Designing an antibody against an ArsR-type helix-turn-helix protein

A glycine, with no side chain to shield its backbone, sits in a loop at the heart of this binding site. The target is an HTH arsR-type domain-containing protein from Candidatus Micrarchaeota, and the binder is an antibody Fv. All structures and effects here come from computational prediction, and none has been confirmed by experiment.

Target: MDSFSLFSALGDRTRFELVLALAKGEKCACELPAIVGRAQPTVSLQLKRLVEAGVLSSRKDGRKVLYRLSSVRVRAVLKAAGAIS

Starting antibody: VH: DVQLQESGPSLVKPSQTLSLTCSVTGDSITEYPSSWIRKFPGNRLEYMGYVNLFGSTGYNPSLKSRISITRDTSKNQYYLDLNSVTTEDTATYYCANGGFKYWGQGTLVTVSA VL: DIVLTQSPATLSVTPGNSVSLSCRASQSIEILLHWYQQKSHESPRLLIKYADERLSGIPSRFSGSGSGTDFTLSINSVETEDFGMYFCQQIYSRIPTFGGGTKLEIK

Folding the sequences together gives this model.
């Protein structure tokens, strides 16, 4: 994933908020609507886009789908930008 | 251990603004959406709105432009303003956080002339 | 808008018997449903999140099931402390909404 693609993926408010929420740790897709204040269909669509962009990865755990940041590089960029500590 | 407490007036006149504060102790309000819920006489619960951990808000359409939810992260507090109240706004008001795990004790607000 | 219909409105039960409370959604909400108990003069207490995940500290006699549009809260061997109001809440849409509640009362 090149740098432009990373910043392009983060250039949407919903995607940015999802990434910030997941920087705090792996979370179920079911947790994210409440955390970012969006409906599940909106969140699911943006999570799919973030996985396709290589920003997130996912795994199944029973009836739940868990998401996480795909690399330490994504976390490092957020930290350098002052978006996380 | 997380605790929430609502504070504000118990009596408000029609057409005025109802203003409430939720004070949070034991954790930071930057971890979860910060919500306001009310219970009407007759045991009906209504979700009013939230301010999320990023400062964005969402409001129940039934409240239209009458509602404003704000926060002060330095004080670990968040606020409800409900404009142009009527007697139909008489309810017990709750703040909630932590994915609805933590609730304040509730405060009864009566709207009466 | 998603409508949650709880039934029955009132359920009378003798302590020791088991009950099931229903919550039906007007459209699929997947597993995104919470169950609450509210006793007189108390705040709502979250019992079950995401249809079937019991919170820590909630007695094992409470269990949740369902997905899509049909959800059930079950209480095995009801105790006297269990009487009160029970609400479901959907967290699928941007604005979570509550069902009308079921009153659980002593028979």
């Amino acid at each position: 994933m090149d740098s432009f693609s990373l910043f392009s993926a983060l250039g949407d408010r919903t995607r940015f908020e999802l990434v910030l929420a997941l920087a705090k740790g792996e979370k179920c897709a079911c947790e994210l609507p409440a955390i970012v204040g969006r409906a599940q269909p909106t969140v699911s669509l943006q999570l799919k886009r973030l996985v396709e962009a290589g920003v997130l990865s996912s795994r199944k755990d029973g009836r739940k789908v868990l998401y996480r940041l795909s690399s330490v590089r994504v976390r490092a960029v957020l930290k350098a930008a002052g978006a996380i500590s | 251990d997380v605790q929430l407490q609502e504070s504000g007036p118990s009596l408000v006149k029609p057409s005025q603004t109802l203003s409430l504060t939720c004070s949070v102790t034991g954790d930071s309000i930057t971890e979860y959406p910060s919500s306001w819920i009310r219970k009407f006489p007759g045991n009906r619960l209504e979700y009013m709105g939230y301010v999320n951990l990023f400062g964005s808000t969402g409001y129940n359409p039934s409240l239209k432009s009458r509602i404003s939810i704000t926060r002060d992260t330095s004080k670990n507090q968040y606020y409800l303003d409900l404009n142009s109240v009527t007697t139909e706004d008489t309810a017990t008001y709750y703040c909630a956080n932590g994915g609805f795990k933590y609730w304040g004790q509730g405060t009864l607000v009566t709207v009466s002339a | 808008d998603i409508v949650l219909t709880q039934s029955p409105a009132t359920l009378s039960v003798t302590p020791g018997n088991s009950v099931s409370l229903s919550c039906r959604a007007s459209q699929s909400i997947e597993i995104l449903l919470h169950w609450y108990q509210q006793k007189s003069h108390e705040s709502p207490r979250l019992l079950i999140k995401y249809a079937d995940e019991r919170l820590s500290g909630i007695p094992s006699r409470f269990s949740g099931s369902g997905s899509g549009t049909d959800f059930t809260l079950s209480i095995n061997s009801v105790e006297t402390e269990d009487f009160g109001m029970y609400f479901c809440q959907q967290i699928y849409s941007r604005i979570p909404t509550f069902g009308g509640g079921t009153k659980l009362e002593i028979k």

Numbering runs sequentially along each chain. Each variant is compared with the parent sequence, the best design so far.

Q: In CDR-H1, heavy-chain T30 makes a backbone hydrogen bond with target K24, and P33 rests against target A34 and I35. Light-chain R94, in CDR-L3, contacts target R38. What do T30N, P33V and R94E do together?

A: Predicted binding is stronger, and this variant becomes the parent sequence. N30 only grazes K24, E94 contacts target A39, and V33 forms a backbone-to-backbone hydrogen bond with A34. Valine offers an amide hydrogen that proline lacks, and glutamate removes a positive charge near R38. Either may help, but their effects cannot be separated.

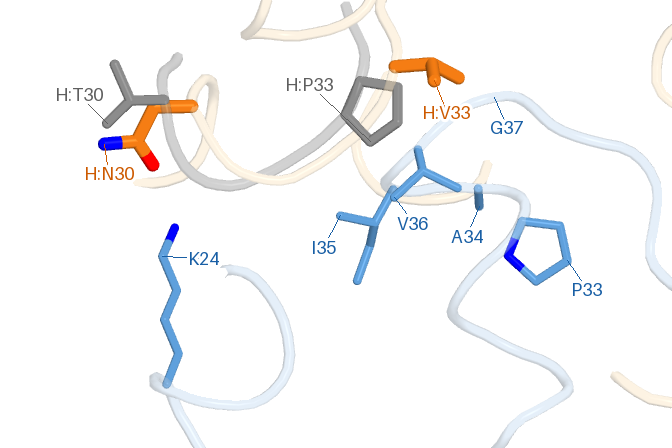
Heavy-chain P33V and T30N near target K24, A34 and I35, with old side chains gray, new ones orange and target residues blue. Here and below, any dashes link polar atoms that lie close in one sampled model; some don't hold up in repeat predictions, and the text doesn't count them.

Q: Heavy-chain N52, in CDR-H2, hydrogen-bonds to target E17 and the backbone of target V36. How does N52S fare?

A: It is predicted to bind much more tightly and is carried forward. Serine merely brushes target I35, while heavy-chain N30 gains a backbone hydrogen bond with target K24. Despite the lost bonds, the smaller residue may let the heavy-chain loops settle better.

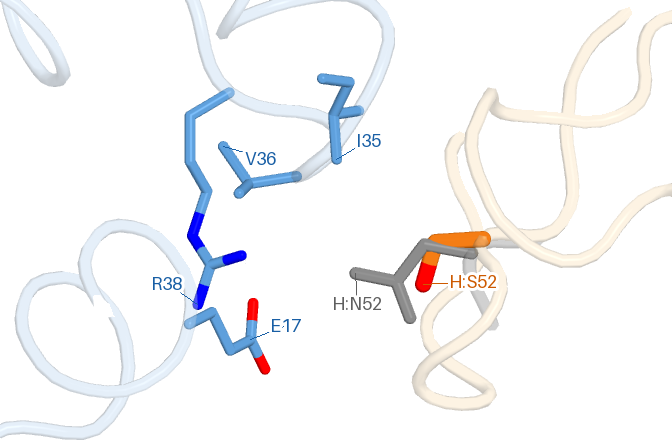
Heavy-chain N52S with target E17, I35 and V36.

Q: Heavy-chain N30 now has that bond with target K24. What follows from N30A?

A: The modelled interface deteriorates sharply, so N30 stays. Alanine makes no lasting contact, heavy-chain E31 switches its salt bridge from target K27 to K24, and heavy-chain Y32 leaves target A34 and I35. Asparagine may support the shape of CDR-H1.

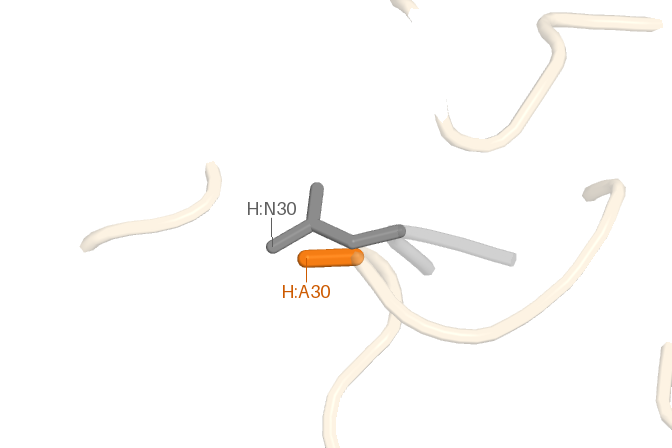
Heavy-chain N30A, with no target residue near enough to draw.

Q: Light-chain L32, in CDR-L1, lies against target C30 and Q40. What does L32I do?

A: Predicted binding is essentially unchanged, and the parent sequence stands. Isoleucine keeps only the C30 contact, while heavy-chain E31 now touches target K24. A similar hydrophobic side chain seems to serve equally well.

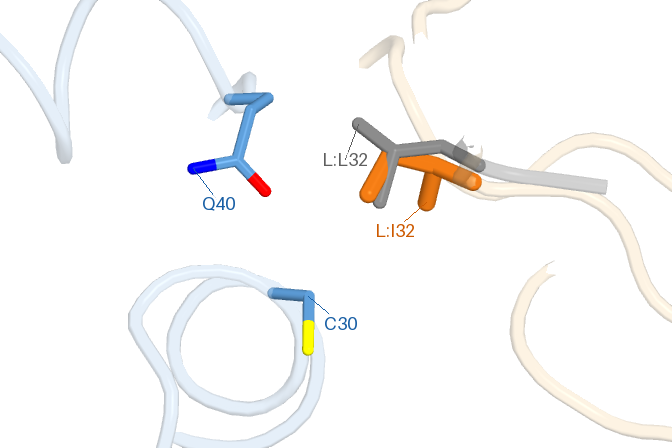
Light-chain L32I with target C30 and Q40.

Q: Heavy-chain F54 contacts target E17 and V36. In CDR-L2, light-chain Y50 contacts target C30, E31 and K64, and E53 forms a salt bridge with K64. What about F54W, Y50L and E53Y together?

A: The variant is expected to be a far weaker binder and is dropped. Its pose is too uncertain to read contacts from. Added bulk, a lost ring and a lost charge are all possible causes.

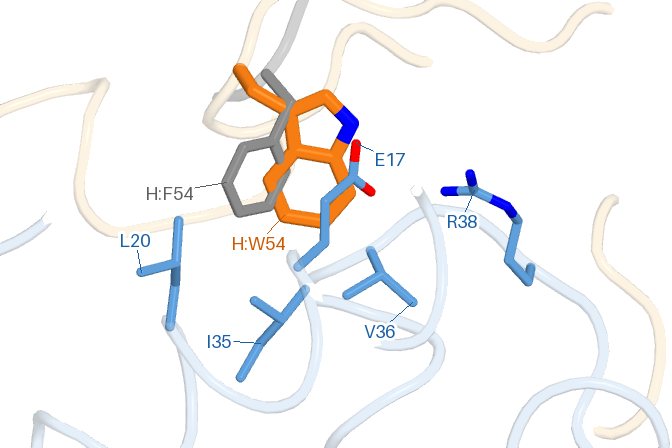
Heavy-chain F54W laid onto the earlier design's pose, with target E17, L20 and V36.

Q: Returning to light-chain L32, beside target C30 and Q40, what does L32V do?

A: The modelled interface is about as good as before, and leucine stays. Valine retains Q40 but not C30, suggesting that neither contact is essential alone.

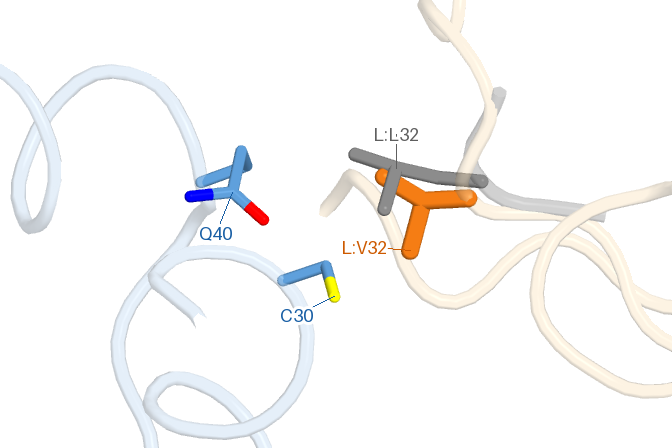
Light-chain L32V with target C30 and Q40.

Q: Heavy-chain E31 forms a salt bridge with target K27. How does E31D compare?

A: It is computed to be neutral and is not adopted. Aspartate pairs with target K24 instead, and heavy-chain N30 loses its bond there. Either lysine appears to be an adequate partner for an acid.

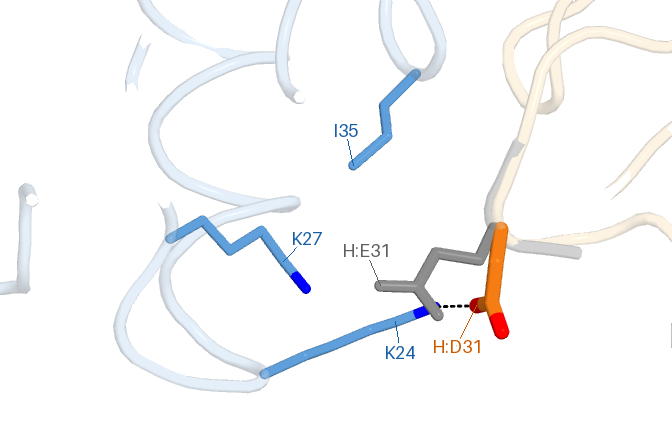
Heavy-chain E31D with target K24 and K27.

Q: Heavy-chain E31 pairs with target K27, Y32 lies against target A34 and I35, and S52 grazes I35. What comes of E31S, Y32G and S52N?

A: Predicted binding is much weaker, and the parent sequence is kept. S31 and G32 lose touch with the target, and the backbone bonds of heavy-chain N30 and V33 disappear. N52 hydrogen-bonds to the A34 and I35 backbone, but this apparently cannot offset a loosened CDR-H1 and the return of the larger residue.

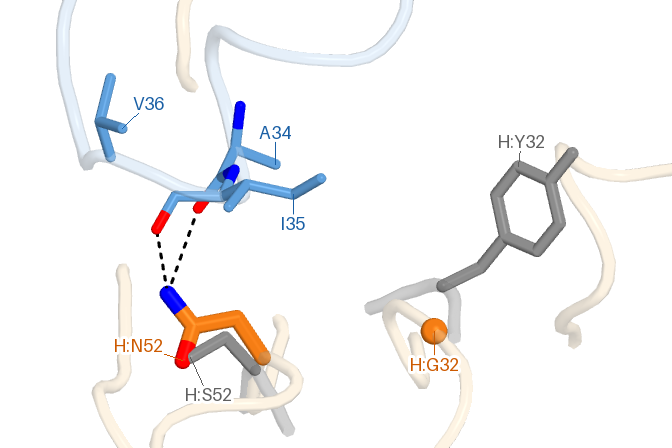
Heavy-chain S52N and Y32G near target A34, I35 and V36, with the old binder laid onto the new pose.

Q: Heavy-chain N30 bonds with target K24, E31 with target K27, and Y32 contacts target A34 and I35. What do N30T, E31N and Y32F do?

A: The combination is computed to be strongly unfavorable and is discarded. T30 and N31 both hydrogen-bond with K24, but F32 makes no stable contact and heavy-chain V33 loses its bond to A34. Losing hold of this helix may explain the result, though no single substitution can be blamed.

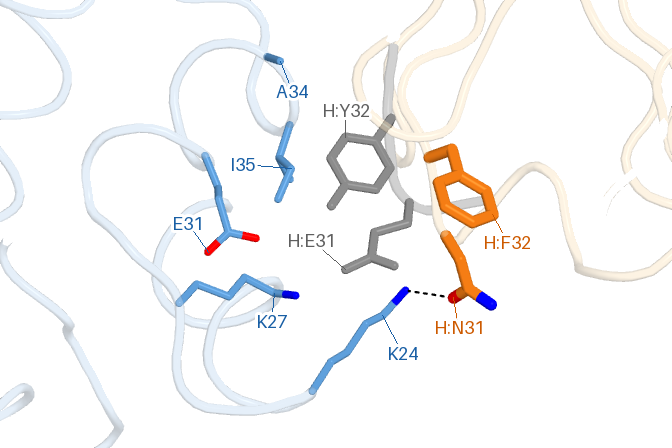
Heavy-chain E31N and Y32F with target K24, K27, A34 and I35.

Q: Heavy-chain V33 both touches target A34 and bonds to its backbone. How does V33A fare?

A: It is predicted to bind more weakly, so valine stays. Alanine keeps the bond but loses the packing; heavy-chain S52 gains contact with target V36, and heavy-chain E31 loses target K27. Valine's branched side chain probably fills useful space.

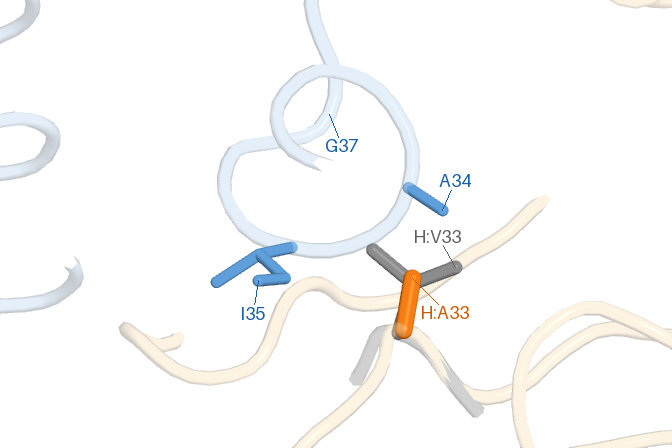
Heavy-chain V33A with target A34, I35 and G37.

Q: Heavy-chain L53, in CDR-H2, just reaches target I35, and light-chain I91, in CDR-L3, has no persistent target contact. What do L53P and I91V do?

A: The modelled interface improves, making this the new parent sequence. P53 still only skims I35, V91 remains out of contact, and heavy-chain E31 loses its salt bridge with target K27. The contacts do not explain the gain.

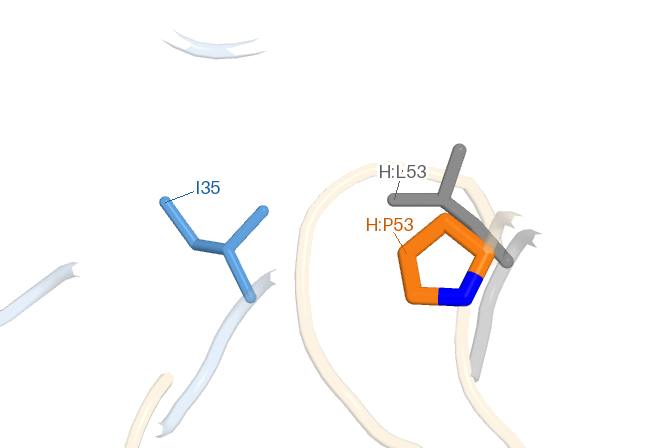
Heavy-chain L53P with target I35.

Q: Heavy-chain F54 nestles against target E17, L20 and V36, and light-chain I31 against target R63 and K64. What follows from F54Y with I31D?

A: This variant is expected to be a weaker binder and is set aside. D31 gains a salt bridge with R63, but Y54 loses V36. Light-chain L32 also leaves target C30, and light-chain Y50 leaves target E31 and K64. The lost packing plausibly outweighs the new charge pair.

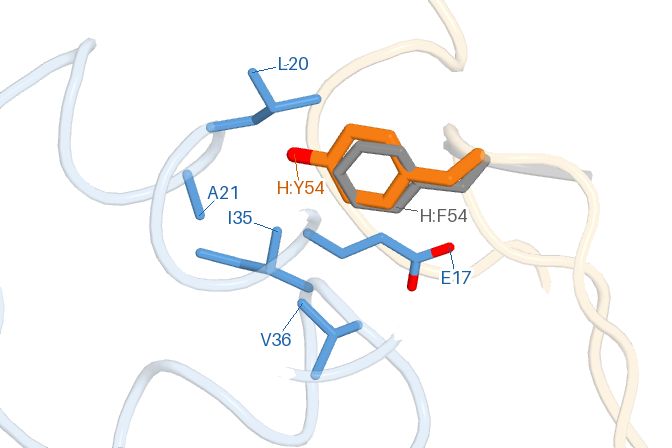
Heavy-chain F54Y with target E17, L20 and V36.

Q: Heavy-chain Y32 covers target A34 and I35, while light-chain L32 meets target C30 and Q40. What about heavy-chain Y32D with light-chain L32Y?

A: Predicted binding is weaker, and neither is kept. The new tyrosine holds both contacts and light-chain E94 gains target A39, but the aspartate touches only I35. Heavy-chain N30 loses target K24, and light-chain Y50 loses target E31 and K64. An acid probably suits the nonpolar patch poorly, though the tyrosine's bulk may also matter.

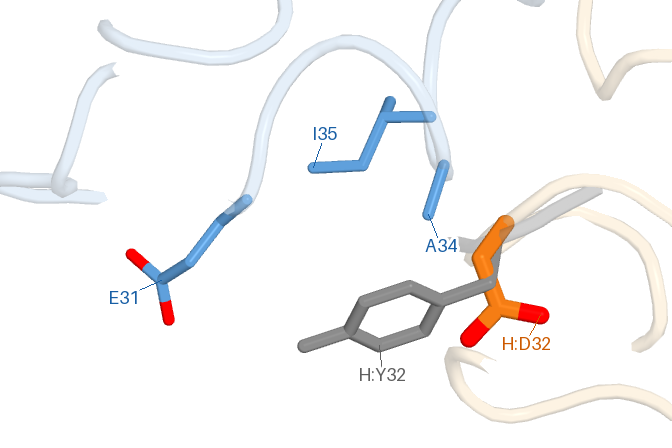
Heavy-chain Y32D with target E31, A34 and I35.

Q: Heavy-chain E31 now pairs with target K24. Light-chain Y50 bonds to the target C30 backbone and contacts C30, E31 and K64; light-chain Y92 bonds backbone-to-backbone with target Q40 and contacts Q40 and P41. What do E31I, Y50R and Y92W do?

A: The modelled interface deteriorates, so the parent sequence remains. Isoleucine only grazes target I35, arginine retains just its packing against C30, and tryptophan keeps the backbone bond and P41. Light-chain G66, in the framework, loses its backbone bond with target R63. These scattered losses likely add up.

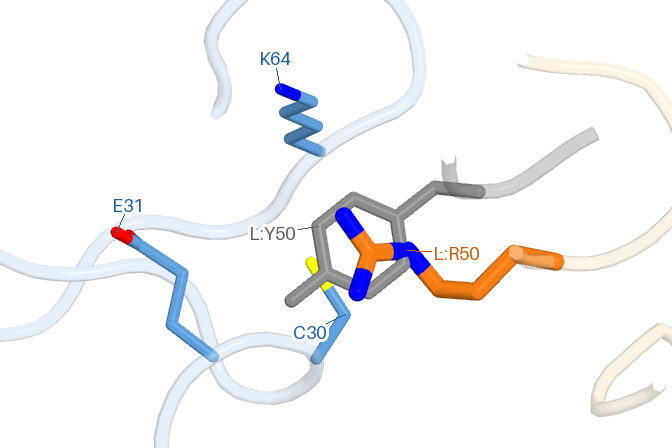
Light-chain Y50R with target C30, E31 and K64.

Q: Heavy-chain Y50 lies against target G37 and hydrogen-bonds to its backbone; light-chain E53 pairs with target K64. How does heavy-chain Y50W with light-chain E53Y fare?

A: It is predicted to bind far more weakly and is rejected. W50 still touches G37 without the bond, and Y53 makes no lasting contact. Light-chain E94 gains a salt bridge with target R38, but light-chain Y50 loses target E31 and K64. The missing hydroxyl and missing acid may both matter.

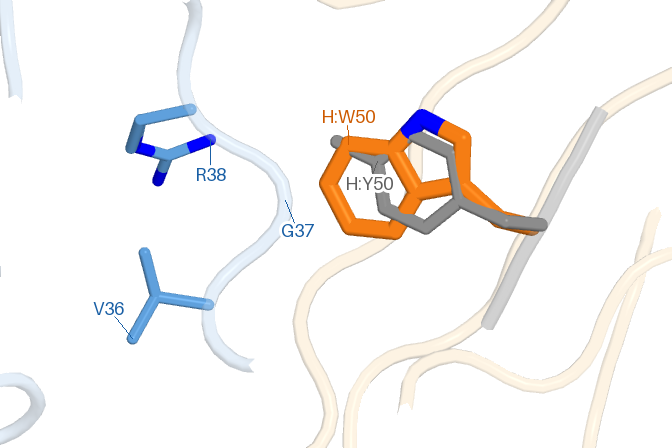
Heavy-chain Y50W with target V36, G37 and R38.

Q: Heavy-chain V33 bonds with target A34 and contacts A34 and I35, while F54 contacts target E17, L20 and V36. What do V33Y and F54N do?

A: They are computed to be highly unfavorable together and are not kept. No reliable pose emerges. Tyrosine may crowd the helix, and asparagine may cover the hydrophobic patch poorly.

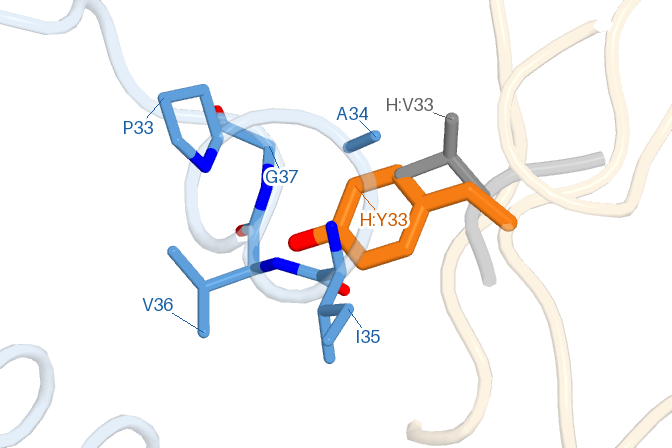
Heavy-chain V33Y laid onto the earlier design's pose, with target A34, I35 and G37.

Q: Light-chain A51, in CDR-L2, lightly touches target R63. What does A51K do?

A: Predicted binding is weaker, and alanine stays. Lysine puts a positive charge near R63, light-chain G66 loses its bond there, and light-chain Y50 loses target E31 and K64. Repulsion probably displaces the loop.

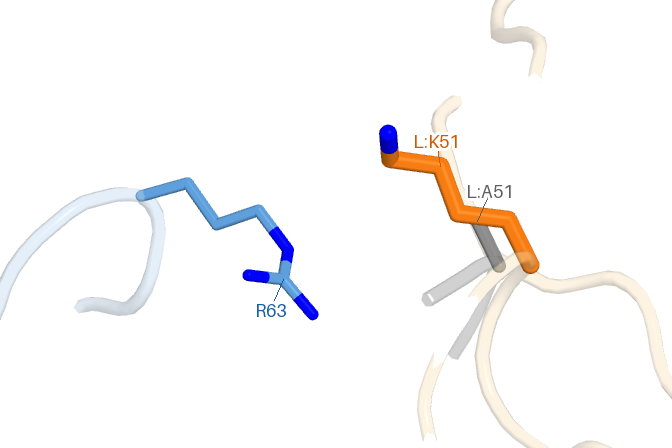
Light-chain A51K with target R63.

The best design carries heavy-chain T30N, P33V, N52S and L53P with light-chain I91V and R94E. Its modelled interface is confident, and it is expected to be a much stronger binder than the start.

Final antibody: VH: DVQLQESGPSLVKPSQTLSLTCSVTGDSINEYVSSWIRKFPGNRLEYMGYVSPFGSTGYNPSLKSRISITRDTSKNQYYLDLNSVTTEDTATYYCANGGFKYWGQGTLVTVSA VL: DIVLTQSPATLSVTPGNSVSLSCRASQSIEILLHWYQQKSHESPRLLIKYADERLSGIPSRFSGSGSGTDFTLSINSVETEDFGMYFCQQVYSEIPTFGGGTKLEIK

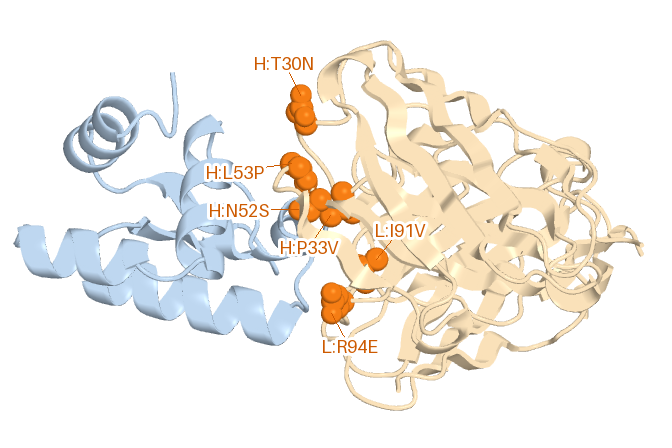
The final complex, with the target pale blue, the binder pale orange and side chains that differ from the start as orange spheres.

On the heavy chain, the predictions favor N30 and an acid at 31 facing the target's lysines, with Y32 and V33 covering target A34 and I35. They favor a small serine at 52, and the best design keeps Y50 bonded to the target G37 backbone and F54 against target E17, L20 and V36.

On the light chain, they favor an aliphatic residue at 32, with leucine, isoleucine and valine about equal. Y50 beside target C30, Y92 beside target Q40 and P41, and the acids D52 and E53 opposite target R63 and K64 complete the main contacts. Support for several positions on both chains comes only from combined substitutions, and light-chain D52 is untested.

The predictions argue against alanine at heavy-chain 30 or 33, a positive charge near target R63, and combinations that strip away aromatic packing. An extra hydrogen bond or salt bridge does not by itself ensure tighter predicted binding.